Substitutions in a nanobody against a YCII-related protein

An alanine on one of the target's helices, offering only a methyl group and its backbone, lay beneath a cluster of side chains from the starting nanobody. The target was a YCII-related domain-containing protein from a Deltaproteobacteria bacterium. All structures and binding outcomes described here were computed predictions, not measurements.

Target sequence: MKFMLLIVGGDPDLPQPSEAQMGSMLAQFQQIGADLTAQGKLVHSARLRPNAEAKTVKLAGDGKRVIVDGPFTETKEAVGGYYLGDFVSEAEAIEWARRFPPFFHIEVRQVWEM

Starting nanobody: EVQLVESGGGLVQPGGSLRLSCTTSTSIFSFNVMGWYRQAPGKQRELVASILTDGRTNYADSMKGRFTISRDNARNTVFLEMNNLTTEDTAVYYCNAATWEDPFTLIQYWGQGTQVTVSS

Numbering ran sequentially along each chain, without an antibody scheme. The alanine was target Ala38, met by binder Val33 in CDR1 and Ser50, Leu52 and Asn58 in CDR2. CDR3 reached from the same helix across to neighbouring strands. Each variant was made from the incumbent, the best design up to that point.

Adding Phe104 to Trp in the binder's CDR3 was predicted to make binding weaker. The phenylalanine had rested among target Ile7, Phe29, Ala46, Arg47, Gly81 and Tyr83, its backbone hydrogen-bonded to Ser45. The variant could not be placed reliably, so its contacts offered no explanation.

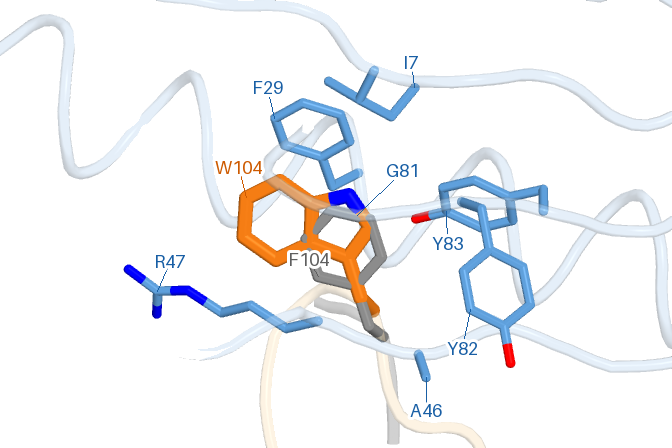
Binder Phe104 to Trp near target Phe29, Arg47 and Tyr83, with the old side chain gray, the new one orange and target residues blue. Each close-up shows one of several predicted models, with close polar atoms joined by dashes; some don't hold up in repeat predictions, and the text doesn't count them.

With Ser50 to Arg in CDR2, the binder came out behind the incumbent in the prediction. The serine had touched target Ala38 and hydrogen-bonded to its backbone. No dependable pose emerged for arginine, whose long, charged side chain probably could not fit so close to the helix.

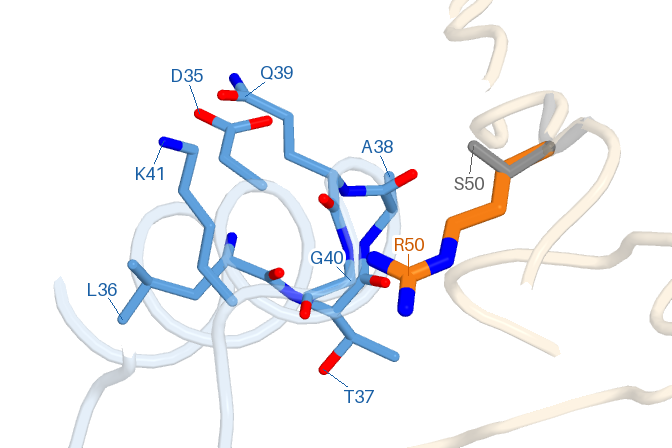
Binder Ser50 to Arg, overlaid on the earlier pose, near target Thr37, Ala38 and Gln39.

Once Asn58 to Tyr was introduced in CDR2, the modelled interaction strengthened. Asparagine had reached only target Ala38, whereas tyrosine also lay against Gln39 and hydrogen-bonded to it. A broad ring with a polar tip seemed to suit this pairing of a methyl group and an amide. Tyr58 was carried forward.

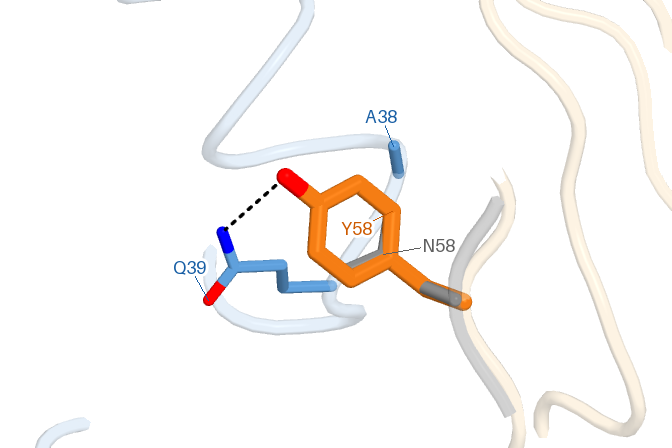
Binder Asn58 to Tyr beside target Ala38 and Gln39.

The predicted grip of the variant combining Phe104 to Ser and Leu106 to Ile, both in CDR3, loosened greatly, and its placement was uncertain. Binder Phe104 had covered the strand surface around target Ala46 and Tyr83, while Leu106 had only grazed Thr37 and Leu42. Losing the large nonpolar ring was a plausible cause, but neither substitution was tested alone.

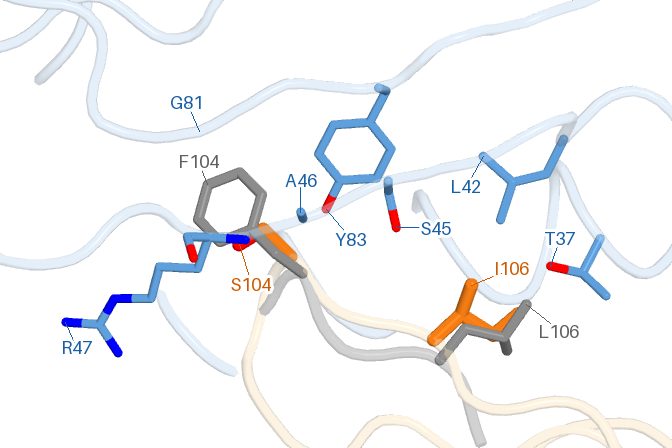
Binder Phe104 to Ser and Leu106 to Ile, with target Thr37, Leu42, Ala46 and Tyr83.

Changing binder Tyr58 to Leu was expected to make binding weaker, and left no trustworthy pose. Leucine could supply nonpolar surface for target Ala38, but had neither tyrosine's reach nor a hydroxyl for Gln39. Hydrophobicity alone was apparently insufficient here.

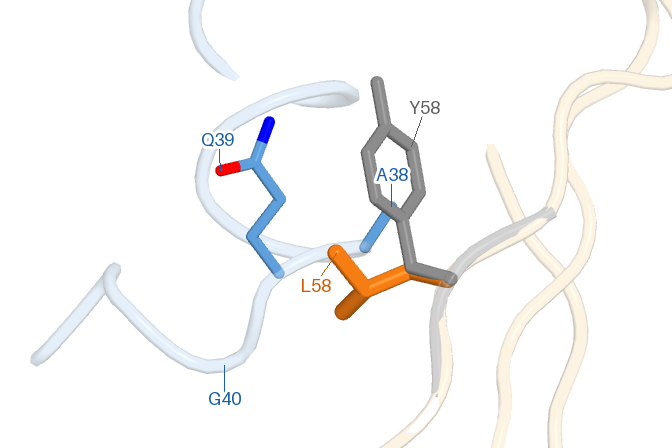
Binder Tyr58 to Leu, overlaid on the earlier pose, near target Ala38 and Gln39.

When binder Leu52 to Gly was modelled, it fell far behind the incumbent, with no settled placement. Leucine had covered target Ala34 and Ala38, a helical turn apart. Glycine presumably left those methyl groups uncovered and may also have made CDR2 more flexible.

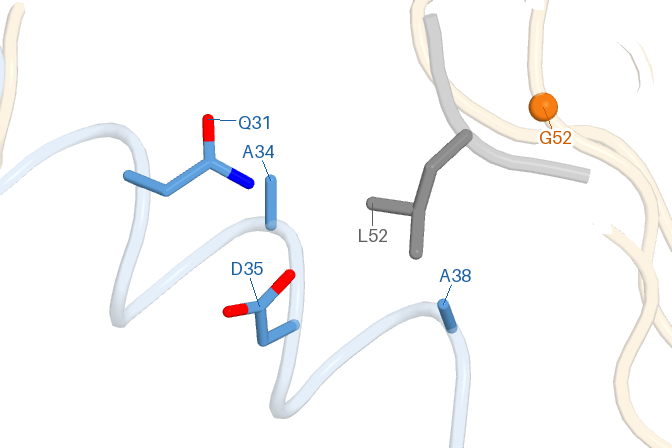
Binder Leu52 to Gly near target Ala34, Asp35 and Ala38.

After Val33 to Gly was introduced in CDR1, the computed interaction weakened sharply. In the incumbent, valine sat against target Thr37 and Ala38. The variant could not be positioned with confidence, and removing this compact side chain probably left a gap against the helix.

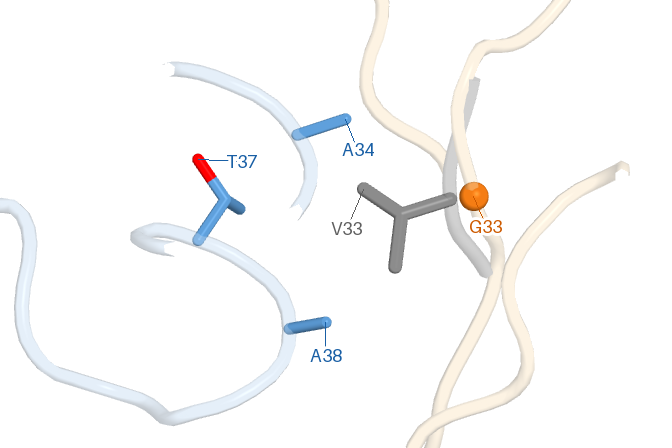
Binder Val33 to Gly, overlaid on the earlier pose, near target Ala34, Thr37 and Ala38.

With binder Arg56 to Tyr in CDR2 and Phe104 to Met in CDR3, the predicted grip loosened greatly and the pose became unreliable. Tyrosine could not reproduce the arginine's salt bridge to target Asp35, and methionine put a flexible chain where a rigid ring had met the strands. Their separate effects were unknown.

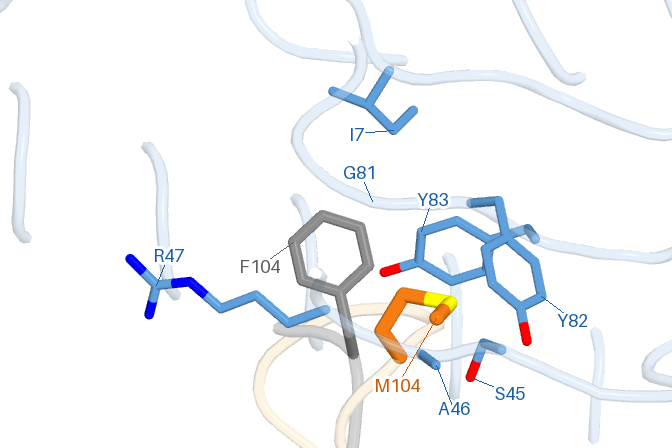
Binder Phe104 to Met, overlaid on the earlier pose, near target Ala46, Arg47 and Tyr83.

Adding Trp100 to Phe in CDR3 made predicted binding tighter. The smaller ring retained contact with target Gln30, Gly33, Ala34 and Leu42, and the backbone hydrogen bond to Gln30 remained, but it no longer reached Ser45 or Tyr83. Binder Pro103 also lost its backbone bond to target Tyr83. In exchange, the backbone of binder Asp102 bonded to target Arg47, while binder Thr105 met Ala46 and bonded to the Arg47 backbone. Less bulk may have let the loop settle better along the strand. Phe100 was kept.

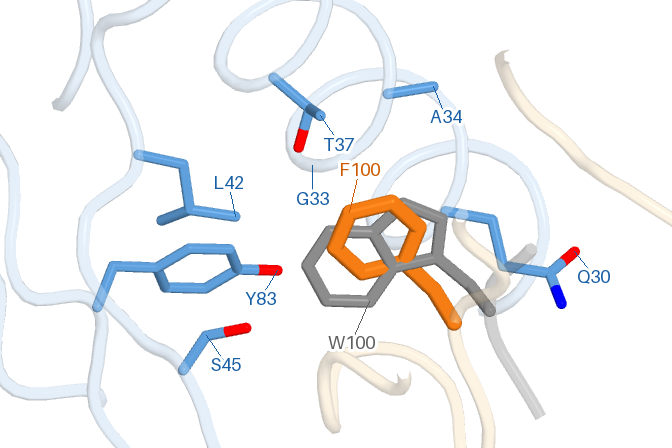
Binder Trp100 to Phe among target Gln30, Gly33, Ala34 and Leu42.

When binder Phe104 to Trp was tested on this new incumbent, it came out about level in the prediction. Tryptophan preserved the ring's contacts, reached target Ile7 and hydrogen-bonded to the Ala46 backbone, without a clear benefit. Its earlier setback therefore seemed to depend on the surrounding binder, perhaps on having Trp100 nearby. Phe104 stayed.

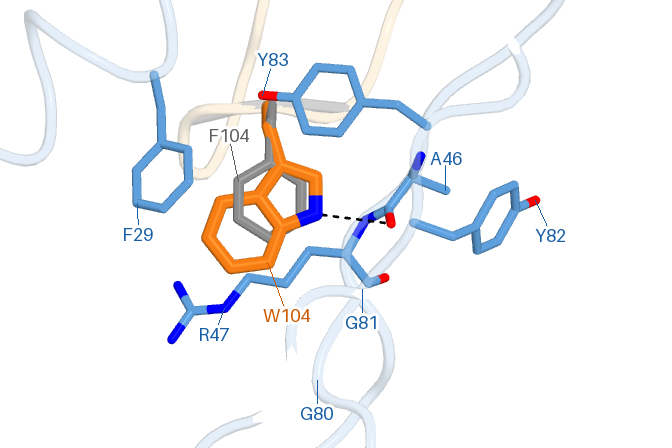
Binder Phe104 to Trp among target Phe29, Ala46, Arg47 and Tyr83.

Once binder Val33 to Arg was introduced, the modelled interaction weakened severely, leaving no credible pose. Arginine probably brought too much length and charge to valine's space against target Thr37 and Ala38. Together with the glycine result, this suggested a need for a modest nonpolar side chain.

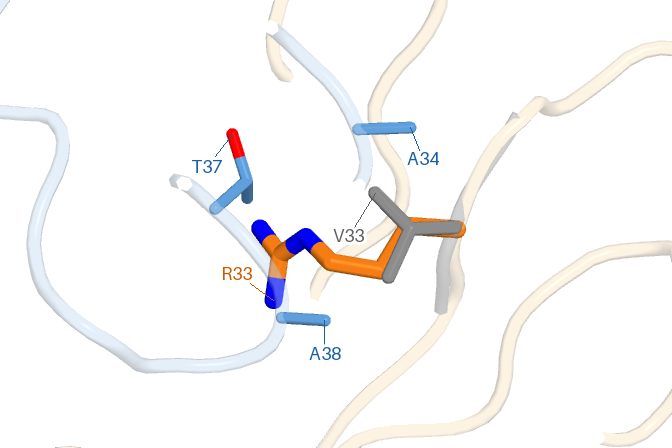
Binder Val33 to Arg, overlaid on the earlier pose, near target Ala34, Thr37 and Ala38.

The computed grip of the variant carrying binder Leu52 to Ile and Phe104 to Trp neither tightened nor loosened appreciably. Isoleucine still covered target Ala34 and Ala38 and also touched Asp35, though it could not hydrogen-bond to the carboxylate. Tryptophan again bonded to the target's Ala46 backbone. Both appeared to be tolerated, and neither was retained.

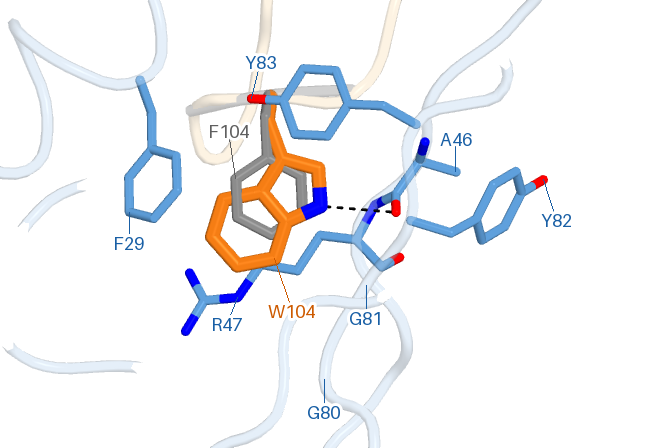
Binder Phe104 to Trp in the double variant, with target Phe29, Ala46 and Tyr83.

Adding Asn32 to Leu in CDR1 was predicted to make binding weaker. Asparagine had only brushed target Gln30 and Ala34, and leucine made no lasting contact. Binder Phe104 gained contact with target Leu26, but Val33 lost Thr37, and the backbone bonds from Phe100 to target Gln30 and from Asp102 to target Arg47 disappeared. The asparagine may have helped position the loops despite its marginal contact.

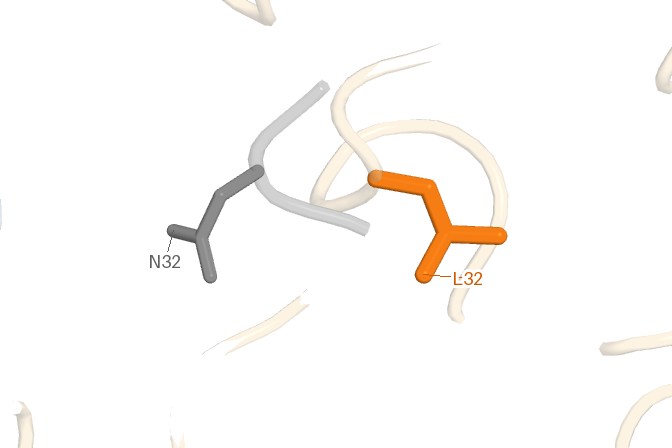
Binder Asn32 to Leu, with the old binder overlaid on the new pose and no target residue near enough to draw.

Tested together, Leu52 to Tyr in CDR2 and Asp102 to Asn in CDR3 came out ahead of the incumbent in the prediction. Tyrosine covered target Ala34 and Ala38 and added contact and a hydrogen bond with Asp35. Asn102 kept the backbone bond to target Arg47, and binder Val33 gained contact with Ala34. The gain came despite losing binder Arg56's salt bridge to Asp35, Phe100's backbone bond to Gln30 and Pro103's contact with Phe29. This variant could not apportion credit between the substitutions, and both were carried forward.

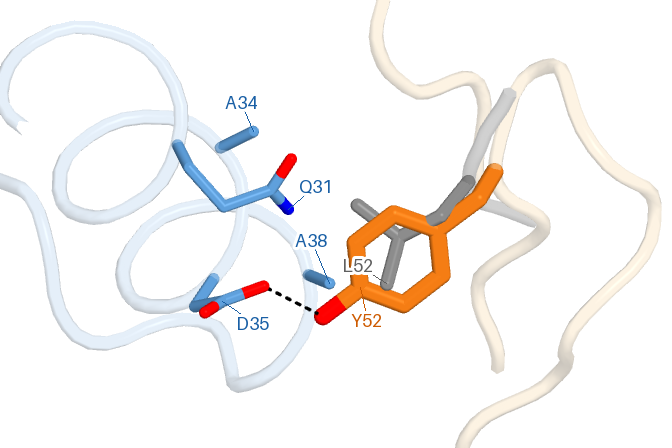
Binder Leu52 to Tyr beside target Ala34, Asp35 and Ala38.

Once binder Phe104 to Leu was introduced, the modelled interaction persisted essentially unaltered. Leucine kept target Phe29, Arg47 and Tyr83 and the backbone bond to Ser45, but gave up Ala46 and Gly81, while binder Asn102 settled against Arg47. An aromatic ring was apparently dispensable in this background. The incumbent was unchanged.

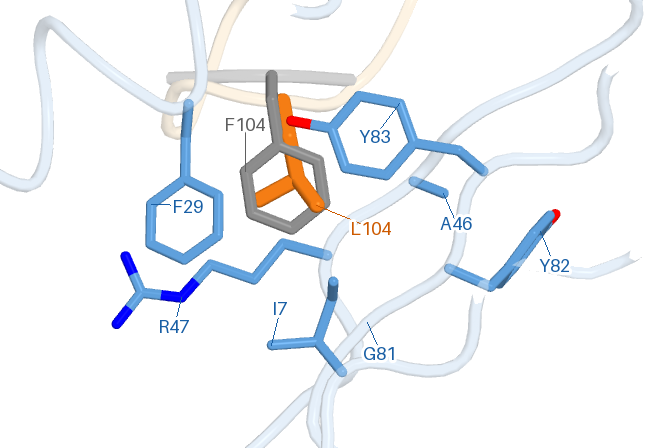
Binder Phe104 to Leu among target Phe29, Arg47 and Tyr83.

The predicted grip of the binder Tyr52 to Leu variant, which retained Asn102, loosened. Leucine still covered target Ala34 and Ala38 but lost Asp35, and binder Val33 lost Ala34. The Arg56 salt bridge and the Phe100 and Pro103 contacts with target Gln30 and Phe29 returned without making up the difference. This reversal isolated a contribution from Tyr52, probably because it could both cover the alanines and bond to the acid. Tyr52 stayed.

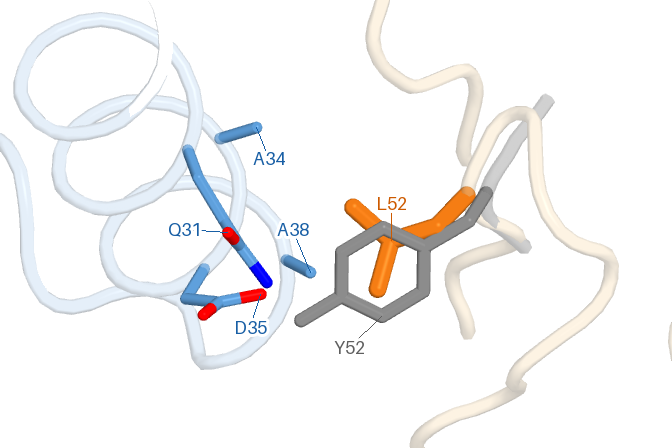
Binder Tyr52 to Leu beside target Ala34, Asp35 and Ala38.

Adding binder Phe104 to Tyr made computed binding about the same. The ring kept its contacts, and its hydroxyl bonded to the backbone of target Gly80. That bond may only have repaid the cost of taking the hydroxyl out of water. Phe104 was retained.

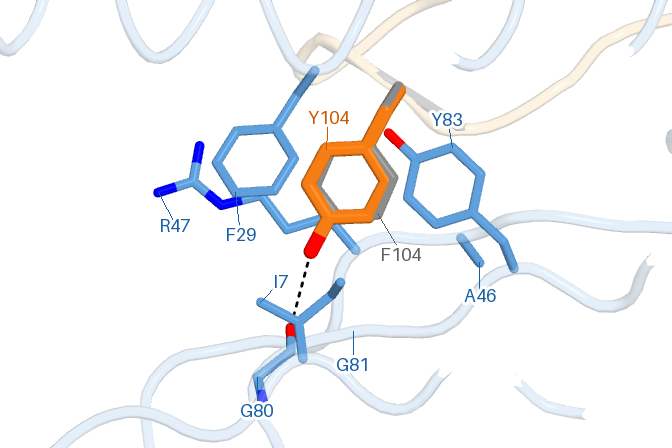
Binder Phe104 to Tyr near target Phe29, Gly80 and Tyr83.

When binder Phe100 to Arg was modelled, it finished far behind the incumbent and had no reliable placement. Phenylalanine had lain against target Gln30, Gly33, Ala34 and Leu42. This largely nonpolar patch probably suited a flat ring and offered little to compensate a buried charge.

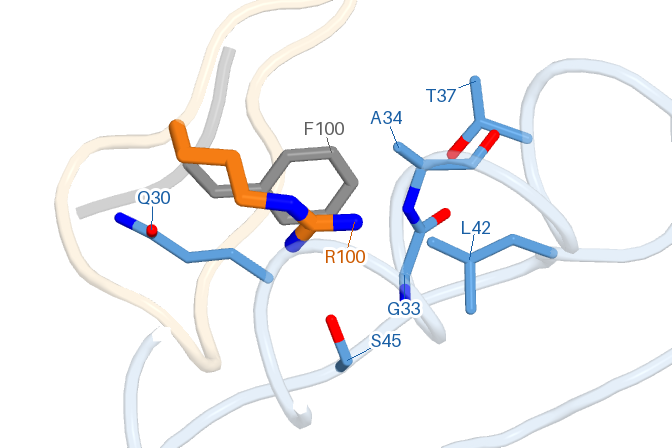
Binder Phe100 to Arg near target Gln30, Gly33, Ala34 and Leu42.

The best design overall carried Leu52 to Tyr, Asn58 to Tyr, Trp100 to Phe and Asp102 to Asn. It was predicted to bind far better than the starting nanobody, with a confidently modelled interface.

Final nanobody: EVQLVESGGGLVQPGGSLRLSCTTSTSIFSFNVMGWYRQAPGKQRELVASIYTDGRTYYADSMKGRFTISRDNARNTVFLEMNNLTTEDTAVYYCNAATFENPFTLIQYWGQGTQVTVSS

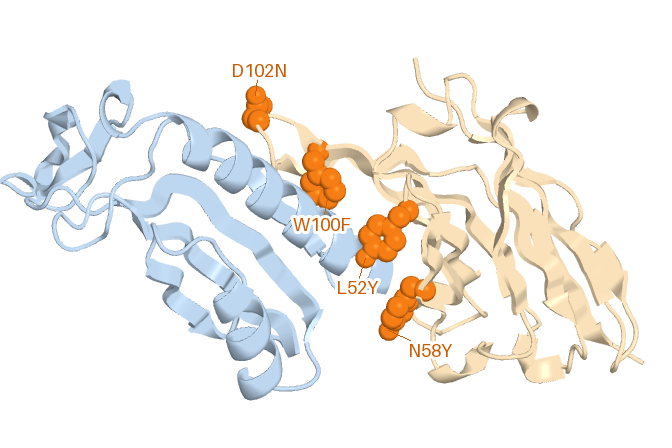
The final complex, with the target pale blue, the binder pale orange and side chains differing from the start as orange spheres.

Along the target helix, the predictions favored close cover of Ala34, Thr37 and Ala38. That meant a compact nonpolar valine at binder position 33, a small polar serine at 50, and tyrosines at 52 and 58 reaching target Asp35 and Gln39, although Tyr58's hydrogen bond was absent from the final model. Over target Gly33 and Leu42, binder position 100 did better with phenylalanine than with tryptophan.

Along the strands, the favored design hydrogen-bonded to target Ser45 and Arg47 through binder Asn102, Phe104, Thr105 and Leu106, mostly using backbone groups. Position 104 appeared to want a sizeable hydrophobic side chain against target Phe29 and Tyr83. Once Phe100 was present, tryptophan, leucine and tyrosine each roughly matched phenylalanine there, and extra hydrogen bonds brought no clear gain. The predictions argued against arginine at binder positions 33, 50 and 100, glycine at 33 and 52, and leucine in place of Asn32 or either CDR2 tyrosine.